Q: A tyrosine on a target strand meets a phenylalanine of the starting nanobody. The target is a toxin, or one domain of it, from an Acidobacteriota bacterium.

Target: MNVKGKLLTFVEVPIFVKRIEELGGLDLLTAIEDELIENPERGALIKGTNGARKARIADPRKRGGKSGGLRYIYTYFVAYDRIYLLYLYGKGEQSELTATQKKQLGEVIKEAKEMLRNKHKIKGD

Starting binder, numbered sequentially: QVQLVESGGGLVQAGGSLRLSCAASGRTFSIRGMGWFRQAPGKEREFVAAIYWLFGATYYADSVKGRFTISRDNAKNTVYLQMNSLKPEDTAVYYCAAATRYNLRDYRYFFGDYWGQGTQVTVSS

In silico complex, binder last:
Amino acid sequence: MNVKGKLLTFVEVPIFVKRIEELGGLDLLTAIEDELIENPERGALIKGTNGARKARIADPRKRGGKSGGLRYIYTYFVAYDRIYLLYLYGKGEQSELTATQKKQLGEVIKEAKEMLRNKHKIKGD
Amino acid sequence: QVQLVESGGGLVQAGGSLRLSCAASGRTFSIRGMGWFRQAPGKEREFVAAIYWLFGATYYADSVKGRFTISRDNAKNTVYLQMNSLKPEDTAVYYCAAATRYNLRDYRYFFGDYWGQGTQVTVSS
């Protein structure tokens, strides 16, 4: 999507980087980021997480699109044109986030927002 | 405050196994992850393994991958380090550490906010 004079910045948090390396490497990362460039809000909001979203993407290790493939968790900070890529998992690894995991995602998102706010304050951005 | 108490150290022959435990008490709701470091005589303290609460993500130093396993008992605020195929170069004081923030920049650098007293592991040839 052509955002009027704005560019999206991706931040891959460490756990996401580890999962990318395990599941599909740079090709998978590029596919995820291309989807989000087209539509940053494509993922469904996860209640109780302070803005985390979940989306699906094909598993590059598997053929056949019917299984649904992989899930990725991210958050989109509209005010900062930032997407934080938070987690990546297979359909068979986990079906639903627990209440504890949703709370932890909210804490991670709060920490990321604080980092962004401080960075823009200090640098005058 | 968080207090950390290690246990399970001792003397073992090369090729043997030990299981270290670290129990956290106090303000444990603030913990986001726990990890193990070690320090041999005359050497700097080095990272061994870590586990973060979010999605149970684990990280290992290259020198211990495939031999050591970190795990967590969710009910007890306790982490374990299962050490298999022990070598004389694994001899060190092993320290437990707890983090109160997620490391959003580099998962290989666990920054402990709280530390235990250490437990001696000695591997004889």
């Amino acid at each position: 999507m052509n955002v009027k004079g704005k560019l999206l910045t991706f931040v891959e948090v460490p756990i996401f980087v580890k999962r990318i390396e395990e599941l599909g490497g740079l090709d998978l990362l590029t596919a995820i980021e291309d989807e989000l460039i087209e539509n940053p809000e494509r993922g469904a909001l996860i209640k109780g997480t302070n803005g985390a979203r979940k989306a699906r993407i094909a598993d590059p290790r598997k053929r056949g699109g019917k299984s649904g493939g992989l899930r990725y968790i991210y958050t989109y900070f509209v005010a900062y044109d930032r997407i934080y890529l938070l987690y990546l998992y297979g359909k068979g690894e986990q079906s639903e986030l627990t209440a504890t995991q949703k709370k932890q995602l909210g804490e991670v998102i709060k920490e990321a927002k604080e980092m962004l706010r401080n960075k823009h304050k200090i640098k005058g951005d | 405050q968080v207090q950390l108490v290690e246990s399970g150290g001792g003397l073992v022959q090369a090729g043997g196994s030990l299981r270290l435990s670290c129990a956290a008490s106090g303000r444990t709701f603030s913990i986001r992850g726990m990890g193990w470091f070690r320090q041999a005589p005359g050497k700097e303290r080095e990272f061994v393994a870590a586990i973060y609460w979010l999605f149970g993500a684990t990280y290992y130093a290259d020198s211990v991958k495939g031999r050591f396993t970190i795990s967590r008992d969710n009910a007890k605020n306790t982490v374990y380090l299962q050490m298999n195929s022990l070598k004389p170069e694994d001899t060190a004081v092993y320290y437990c550490a707890a983090a109160t923030r997620y490391n959003l920049r580099d998962y290989r650098y666990f920054f402990g906010d709280y530390w235990g007293q250490g437990t001696q592991v000695t591997v004889s040839s």

How is each trial judged?

A: Against the template, the best design so far. Structures and effects alike are computed by modelling the interface, not measured.

Q: Binder Arg101 grazes target Glu111, Leu104 packs against target Val13, Glu111, Ala112 and Met115, and Arg105 against that methionine. Is predicted binding better, worse or the same with p.Arg101Lys, p.Leu104Phe and p.Arg105Leu?

A: Better, making this the template. Lys101 still grazes, Phe104 covers target Val13 and Val108, and Leu105 meets target Tyr84 and Ala112. Hydrophobic side chains probably suit this largely nonpolar surface.

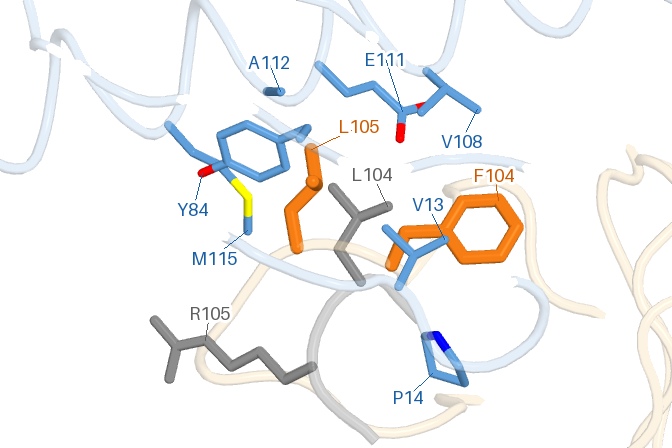
p.Leu104Phe and p.Arg105Leu (old gray, new orange) with target Val13, Tyr84, Val108 and Ala112 (blue). These views use one predicted model apiece and draw its polar contacts as dashes; the text counts only contacts that most of the models share.

Q: Binder Gly56 lacks steady contacts, Tyr102 touches target Gln104, Val108 and Glu111, and Leu105 target Tyr84 and Ala112. Are p.Gly56Asp, p.Tyr102Phe and p.Leu105Ile expected to bind worse?

A: No, about equally, so the template stays. Phe102 keeps a backbone hydrogen bond to target Glu111. Ile105 only brushes target Pro14, but a new salt bridge from binder Arg32 to that glutamate may compensate.

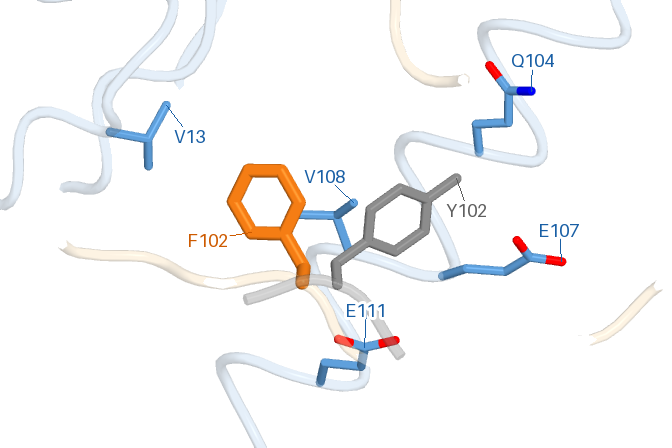
p.Tyr102Phe with target Val13, Val108 and Glu111.

Q: Binder Leu54 rests on target Gln104 and Leu105, Tyr59 on target Pro14, and Tyr107 on nothing steadily. Can I order p.Leu54Asn, p.Tyr59Ser and p.Tyr107Arg without losing predicted binding?

A: No, it drops sharply. No reliable pose emerges, so contacts cannot explain it, though losing nonpolar packing is plausible.

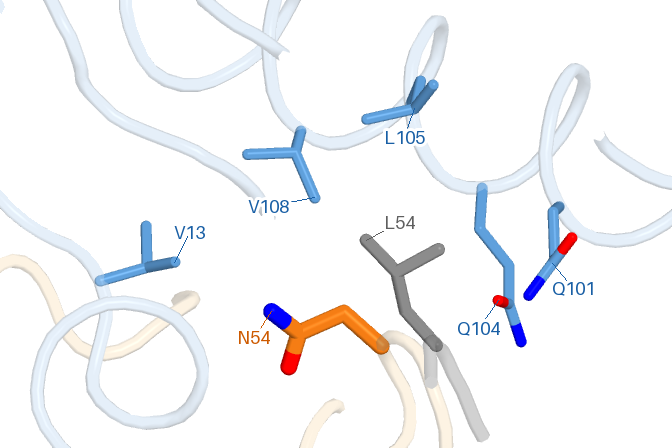
p.Leu54Asn with target Gln104 and Leu105.

Q: Binder Gly56 still lacks a partner, while Tyr102 packs against target Gln104 and Val108. Tell me whether p.Gly56Asp with p.Tyr102Asn leaves modelled binding better or worse.

A: Better, and both carry forward. Asp56 has no steady contact and Asn102 skims target Met115. The gain may come from a shifted pose, with binder Tyr52 reaching target Pro14 and Ile15, and Arg32 trading target Glu107 for Glu111.

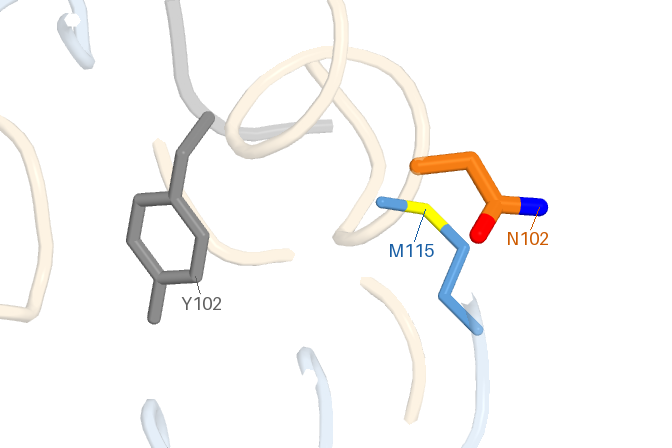
p.Tyr102Asn near target Met115, with the old binder overlaid on the new pose.

Q: Binder Leu54 contacts target Ile15, Gln104, Leu105 and Val108. Binder Leu105 contacts target Tyr84, Glu111, Ala112 and Met115, and Phe110 grazes target Pro14. Do p.Leu54His, p.Leu105Ala and p.Phe110Ser push predicted affinity up or down?

A: Far down. In a shifted pose, His54 hydrogen-bonds to the target Leu86 backbone, but Ala105 and Ser110 touch little or nothing. Alanine seems too small for the leucine's patch.

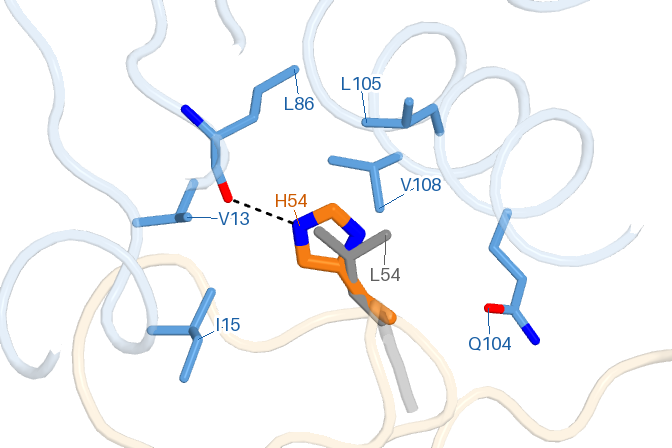
p.Leu54His with target Leu86, Leu105 and Val108.

Q: Binder Phe55 nestles among target Tyr87, Leu97, Gln101 and Leu105, and Phe104 covers target Val13, Pro14 and Val108. How does predicted binding compare with p.Phe55Tyr and p.Phe104Val?

A: Far worse. The pose moves, Tyr55 retains only target Tyr87, and Val104 loses target Pro14. The pocket may not accommodate a hydroxyl, and valine has less reach.

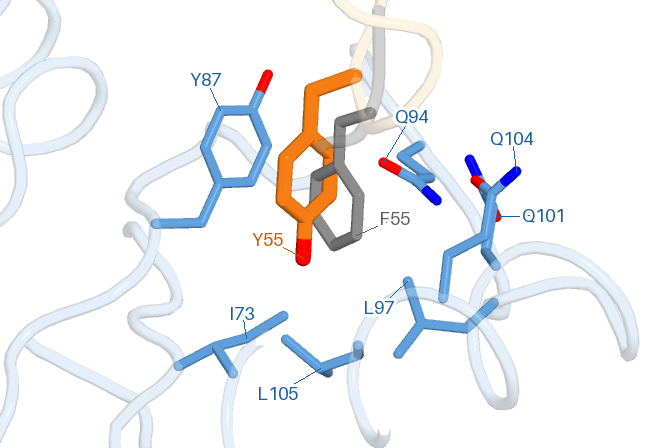
p.Phe55Tyr with target Tyr87, Leu97, Gln101 and Leu105.

Q: Binder Leu105 fills the patch by target Tyr84, Arg108 pairs with target Glu12 and leans on target Val17, and Phe110 grazes target Pro14. Are p.Leu105Asn, p.Arg108Pro and p.Phe110Thr predicted to bind worse?

A: Yes, much worse. The binder shifts, Asn105 and Pro108 barely reach the target, and Thr110 has no steady contact. Losing both packing and a salt bridge probably hurts.

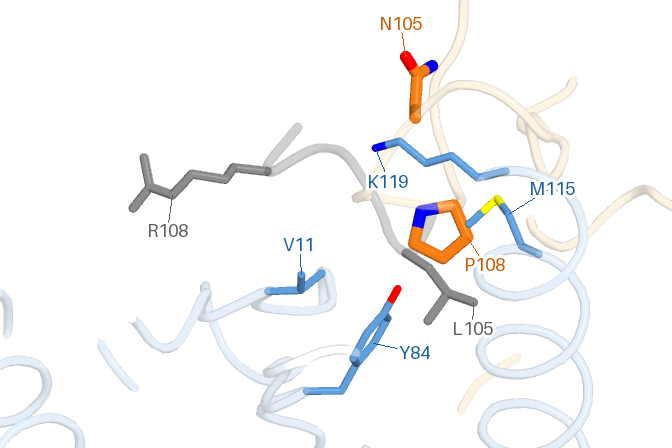
p.Leu105Asn and p.Arg108Pro near target Val11, Met115 and Lys119, old binder overlaid on the new pose.

Q: Binder Tyr59 lies on target Ile15 and Lys18, and Arg108 bridges to target Glu12. Can I order p.Tyr59Trp with p.Arg108Phe and expect binding to hold?

A: No, it likely drops. Trp59 keeps the same partners, while Phe108 settles on target Pro14. Packing apparently cannot replace the charge pair, though binder Tyr52 also loses its contacts.

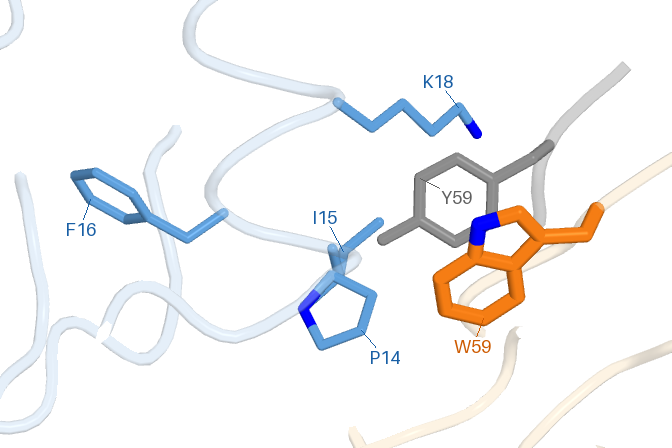
p.Tyr59Trp with target Ile15 and Lys18.

Q: Binder Leu105 sits against target Tyr84, Glu111, Ala112 and Met115, and Tyr109 brushes target Pro14. Tell me how p.Leu105Arg with p.Tyr109Asp leaves predicted binding.

A: Much worse. Arg105 ends up near target Lys119, where like charges probably repel. Asp109 has no steady partner, and binder Phe104 loses target Val13 and Pro14.

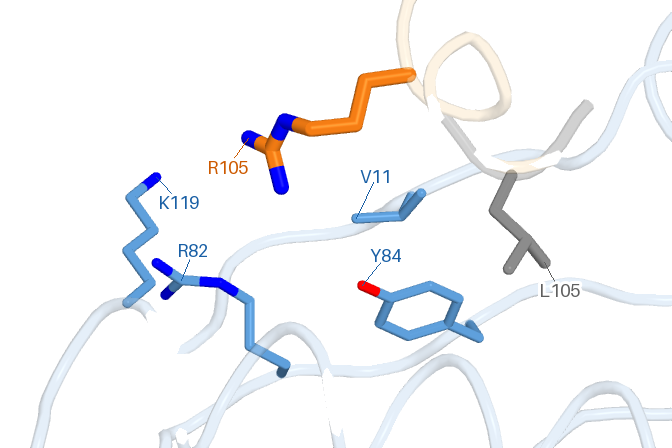
p.Leu105Arg near target Tyr84 and Lys119, old binder overlaid on the new pose.

Q: Binder Asn103 and Phe111 make no lasting target contact. I'd welcome your opinion on whether p.Asn103Ser with p.Phe111Lys moves predicted affinity up or down.

A: Up, giving a new template. Neither replacement makes steady contact, so the interface does not explain the gain.

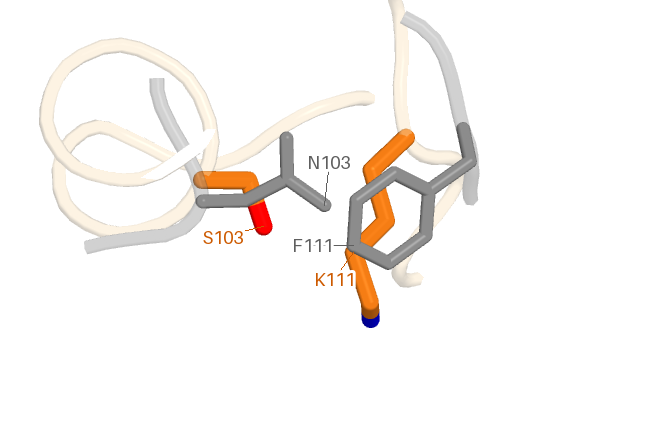
p.Asn103Ser and p.Phe111Lys, with no target residue close enough to draw.

Q: Binder Arg32 pairs with target Glu111, and Tyr52 covers target Pro14 and Ile15. Is modelled binding better, worse or the same with p.Arg32Lys and p.Tyr52Phe?

A: Far worse. The pose shifts, Lys32 pairs with target Glu107 instead, and Phe52 loses its hold. Arginine's reach or tyrosine's hydroxyl may help position the binder.

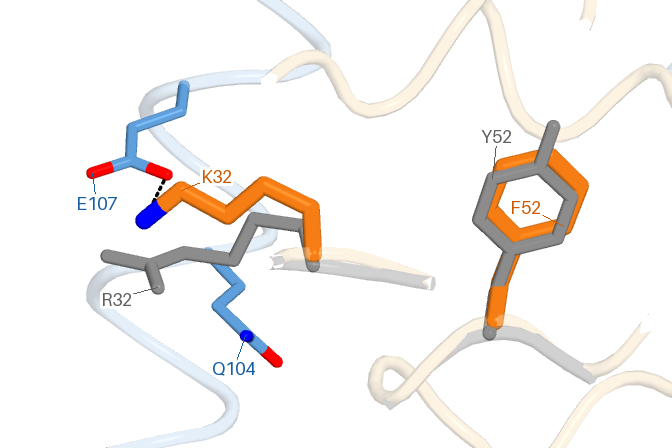
p.Arg32Lys and p.Tyr52Phe near target Gln104 and Glu107, old binder overlaid on the new pose.

Q: Binder Phe55 occupies the pocket at target Tyr87 and Leu97, and Tyr109 skims target Pro14. Is the variant with p.Phe55Leu and p.Tyr109Trp expected to bind worse?

A: Yes, far worse. Trp109 gains target Met115 as the binder moves, but Leu55 keeps only target Tyr87. Leucine may fill the pocket less well than a flat ring.

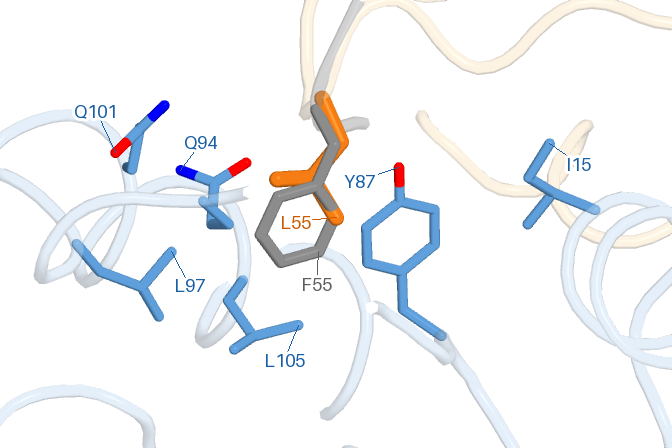
p.Phe55Leu with target Tyr87, Leu97 and Leu105.

Q: Binder Tyr52 rests on target Pro14 and Ile15, and Leu105 spans target Tyr84 to Met115. Can I order p.Tyr52Arg with p.Leu105Thr without worrying?

A: No, predicted binding falls steeply. In an altered pose, Arg52 has no steady partner and Thr105 keeps only target Met115. Both spots seem to prefer hydrophobic bulk.

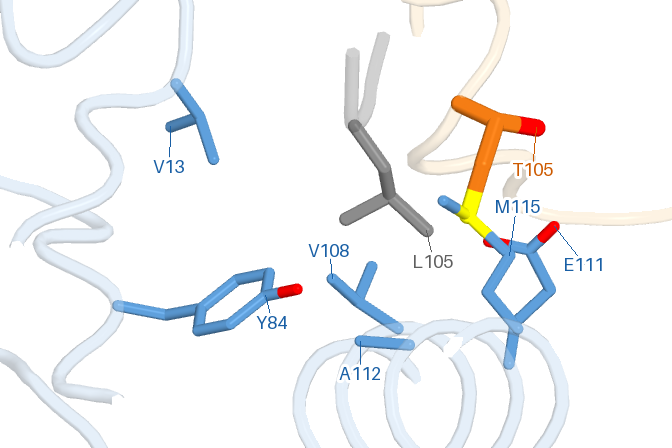
p.Leu105Thr with target Tyr84, Ala112 and Met115.

Q: Binder Phe104 covers target Val13, Pro14, Ile15 and Val108, and Arg108 holds target Glu12 and Val17. Tell me where p.Phe104Leu with p.Arg108Pro leaves predicted binding.

A: Far worse. The binder shifts, Leu104 makes only glancing contacts, and Pro108 none that last. Proline removes the charge and may also distort the loop.

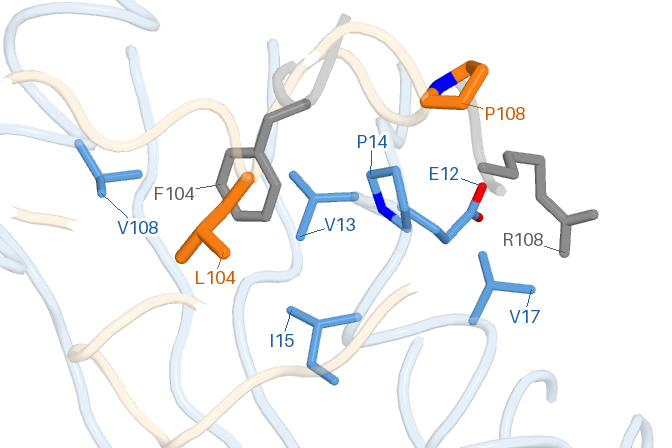
p.Phe104Leu and p.Arg108Pro with target Glu12, Val13, Val17 and Val108.

Q: Binder Phe104 has those same partners, and Tyr107 brushes target Glu12, Val13 and Pro14. Does p.Phe104Leu with p.Tyr107Ala push computed affinity up or down?

A: Down. Ala107 brushes the same residues, but Leu104 packs only against target Val108, suggesting that the ring's breadth matters.

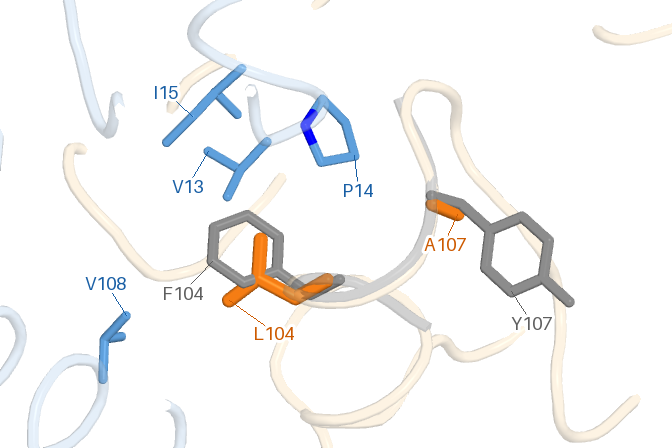
p.Phe104Leu and p.Tyr107Ala with target Val13, Pro14, Ile15 and Val108.

Q: Binder Arg32 bridges to target Glu111, and Leu54 touches target Ile15, Gln104 and Leu105. How do p.Arg32Lys and p.Leu54Pro compare with the template in predicted binding?

A: Much worse. Lys32 forms no salt bridge, and Pro54 trades target Ile15 for Gln101. Proline may reshape CDR2, since the pose shifts and binder Tyr52 and Trp53 lose contacts.

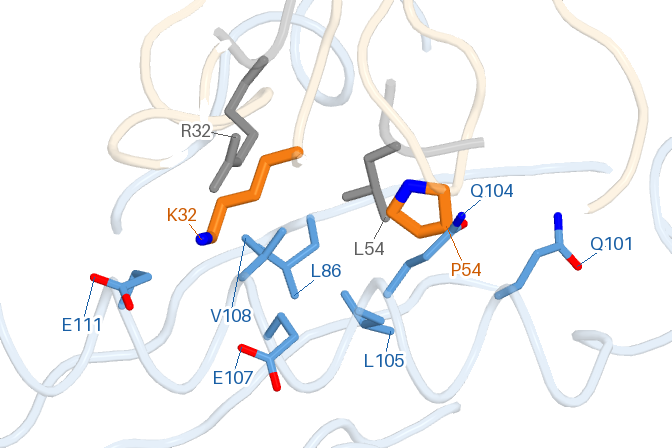
p.Leu54Pro and p.Arg32Lys with target Gln101, Gln104, Leu105 and Glu111.

Q: Binder Tyr52 covers target Pro14 and Ile15, Lys101 lies against target Glu111, and Arg108 pairs with target Glu12. Are p.Tyr52Trp, p.Lys101Phe and p.Arg108Gln expected to bind worse?

A: Yes, by a wide margin. Phe101 adds target Val108 and Ala112, but Trp52 keeps only target Ile15, and neutral Gln108 loses the salt bridge. Those losses probably outweigh the extra packing.

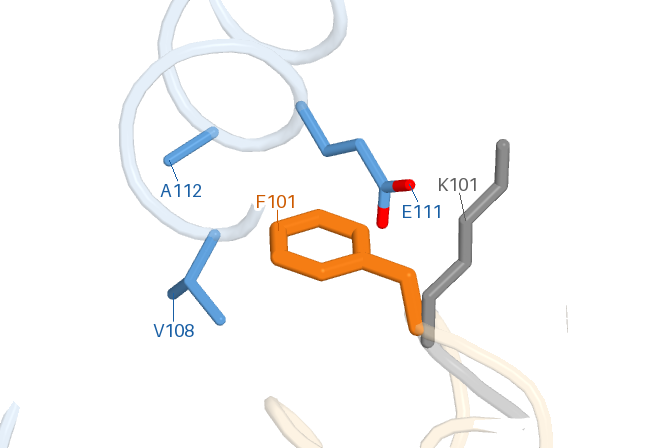
p.Lys101Phe with target Val108, Glu111 and Ala112.

Q: Binder Phe55 sits by target Tyr87, Ala57 touches target Ile15, and Asp106 pairs with target Lys119. Can I order p.Phe55Tyr, p.Ala57Gly and p.Asp106Ala without losing predicted binding?

A: No, it drops sharply. The model finds no dependable pose, so the cause is unresolved.

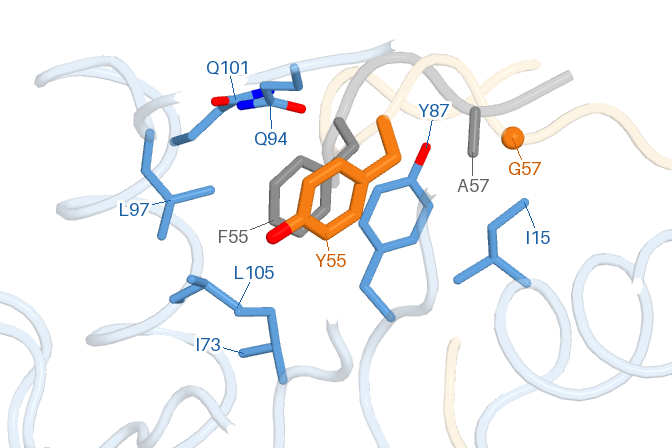
p.Phe55Tyr and p.Ala57Gly with target Ile15, Tyr87 and Leu97.

Q: Which design is best overall?

A: The one carrying p.Gly56Asp, p.Arg101Lys, p.Tyr102Asn, p.Asn103Ser, p.Leu104Phe, p.Arg105Leu and p.Phe111Lys. It is predicted to bind far better than the start, with a confidently modelled interface.

Its sequence: QVQLVESGGGLVQAGGSLRLSCAASGRTFSIRGMGWFRQAPGKEREFVAAIYWLFDATYYADSVKGRFTISRDNAKNTVYLQMNSLKPEDTAVYYCAAATKNSFLDYRYFKGDYWGQGTQVTVSS

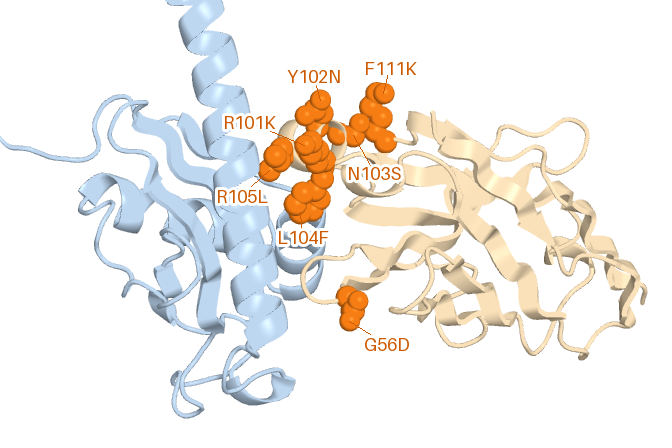
The final complex, target pale blue and binder pale orange, with changed side chains as orange spheres.

Q: What does this target want from a binder?

A: The predictions favor a hydrophobic center, though replacements always come in groups, leaving individual roles inferred. In CDR2, Phe55 fills the pocket at target Tyr87 and Leu97, Leu54 meets target Leu105, and Tyr52 covers target Pro14 and Ile15. In CDR3, Phe104 spans target Val13 and Val108, and Leu105 lies between target Tyr84 and Met115.

Around that center, they favor complementary charges: binder Arg32 with target Glu111, Arg108 with target Glu12, and Asp106 with target Lys119. They disfavor small, polar or positive side chains at binder position 105, smaller ones at 104, proline at 54 or 108, and even conservative replacements at 32, 52 and 55.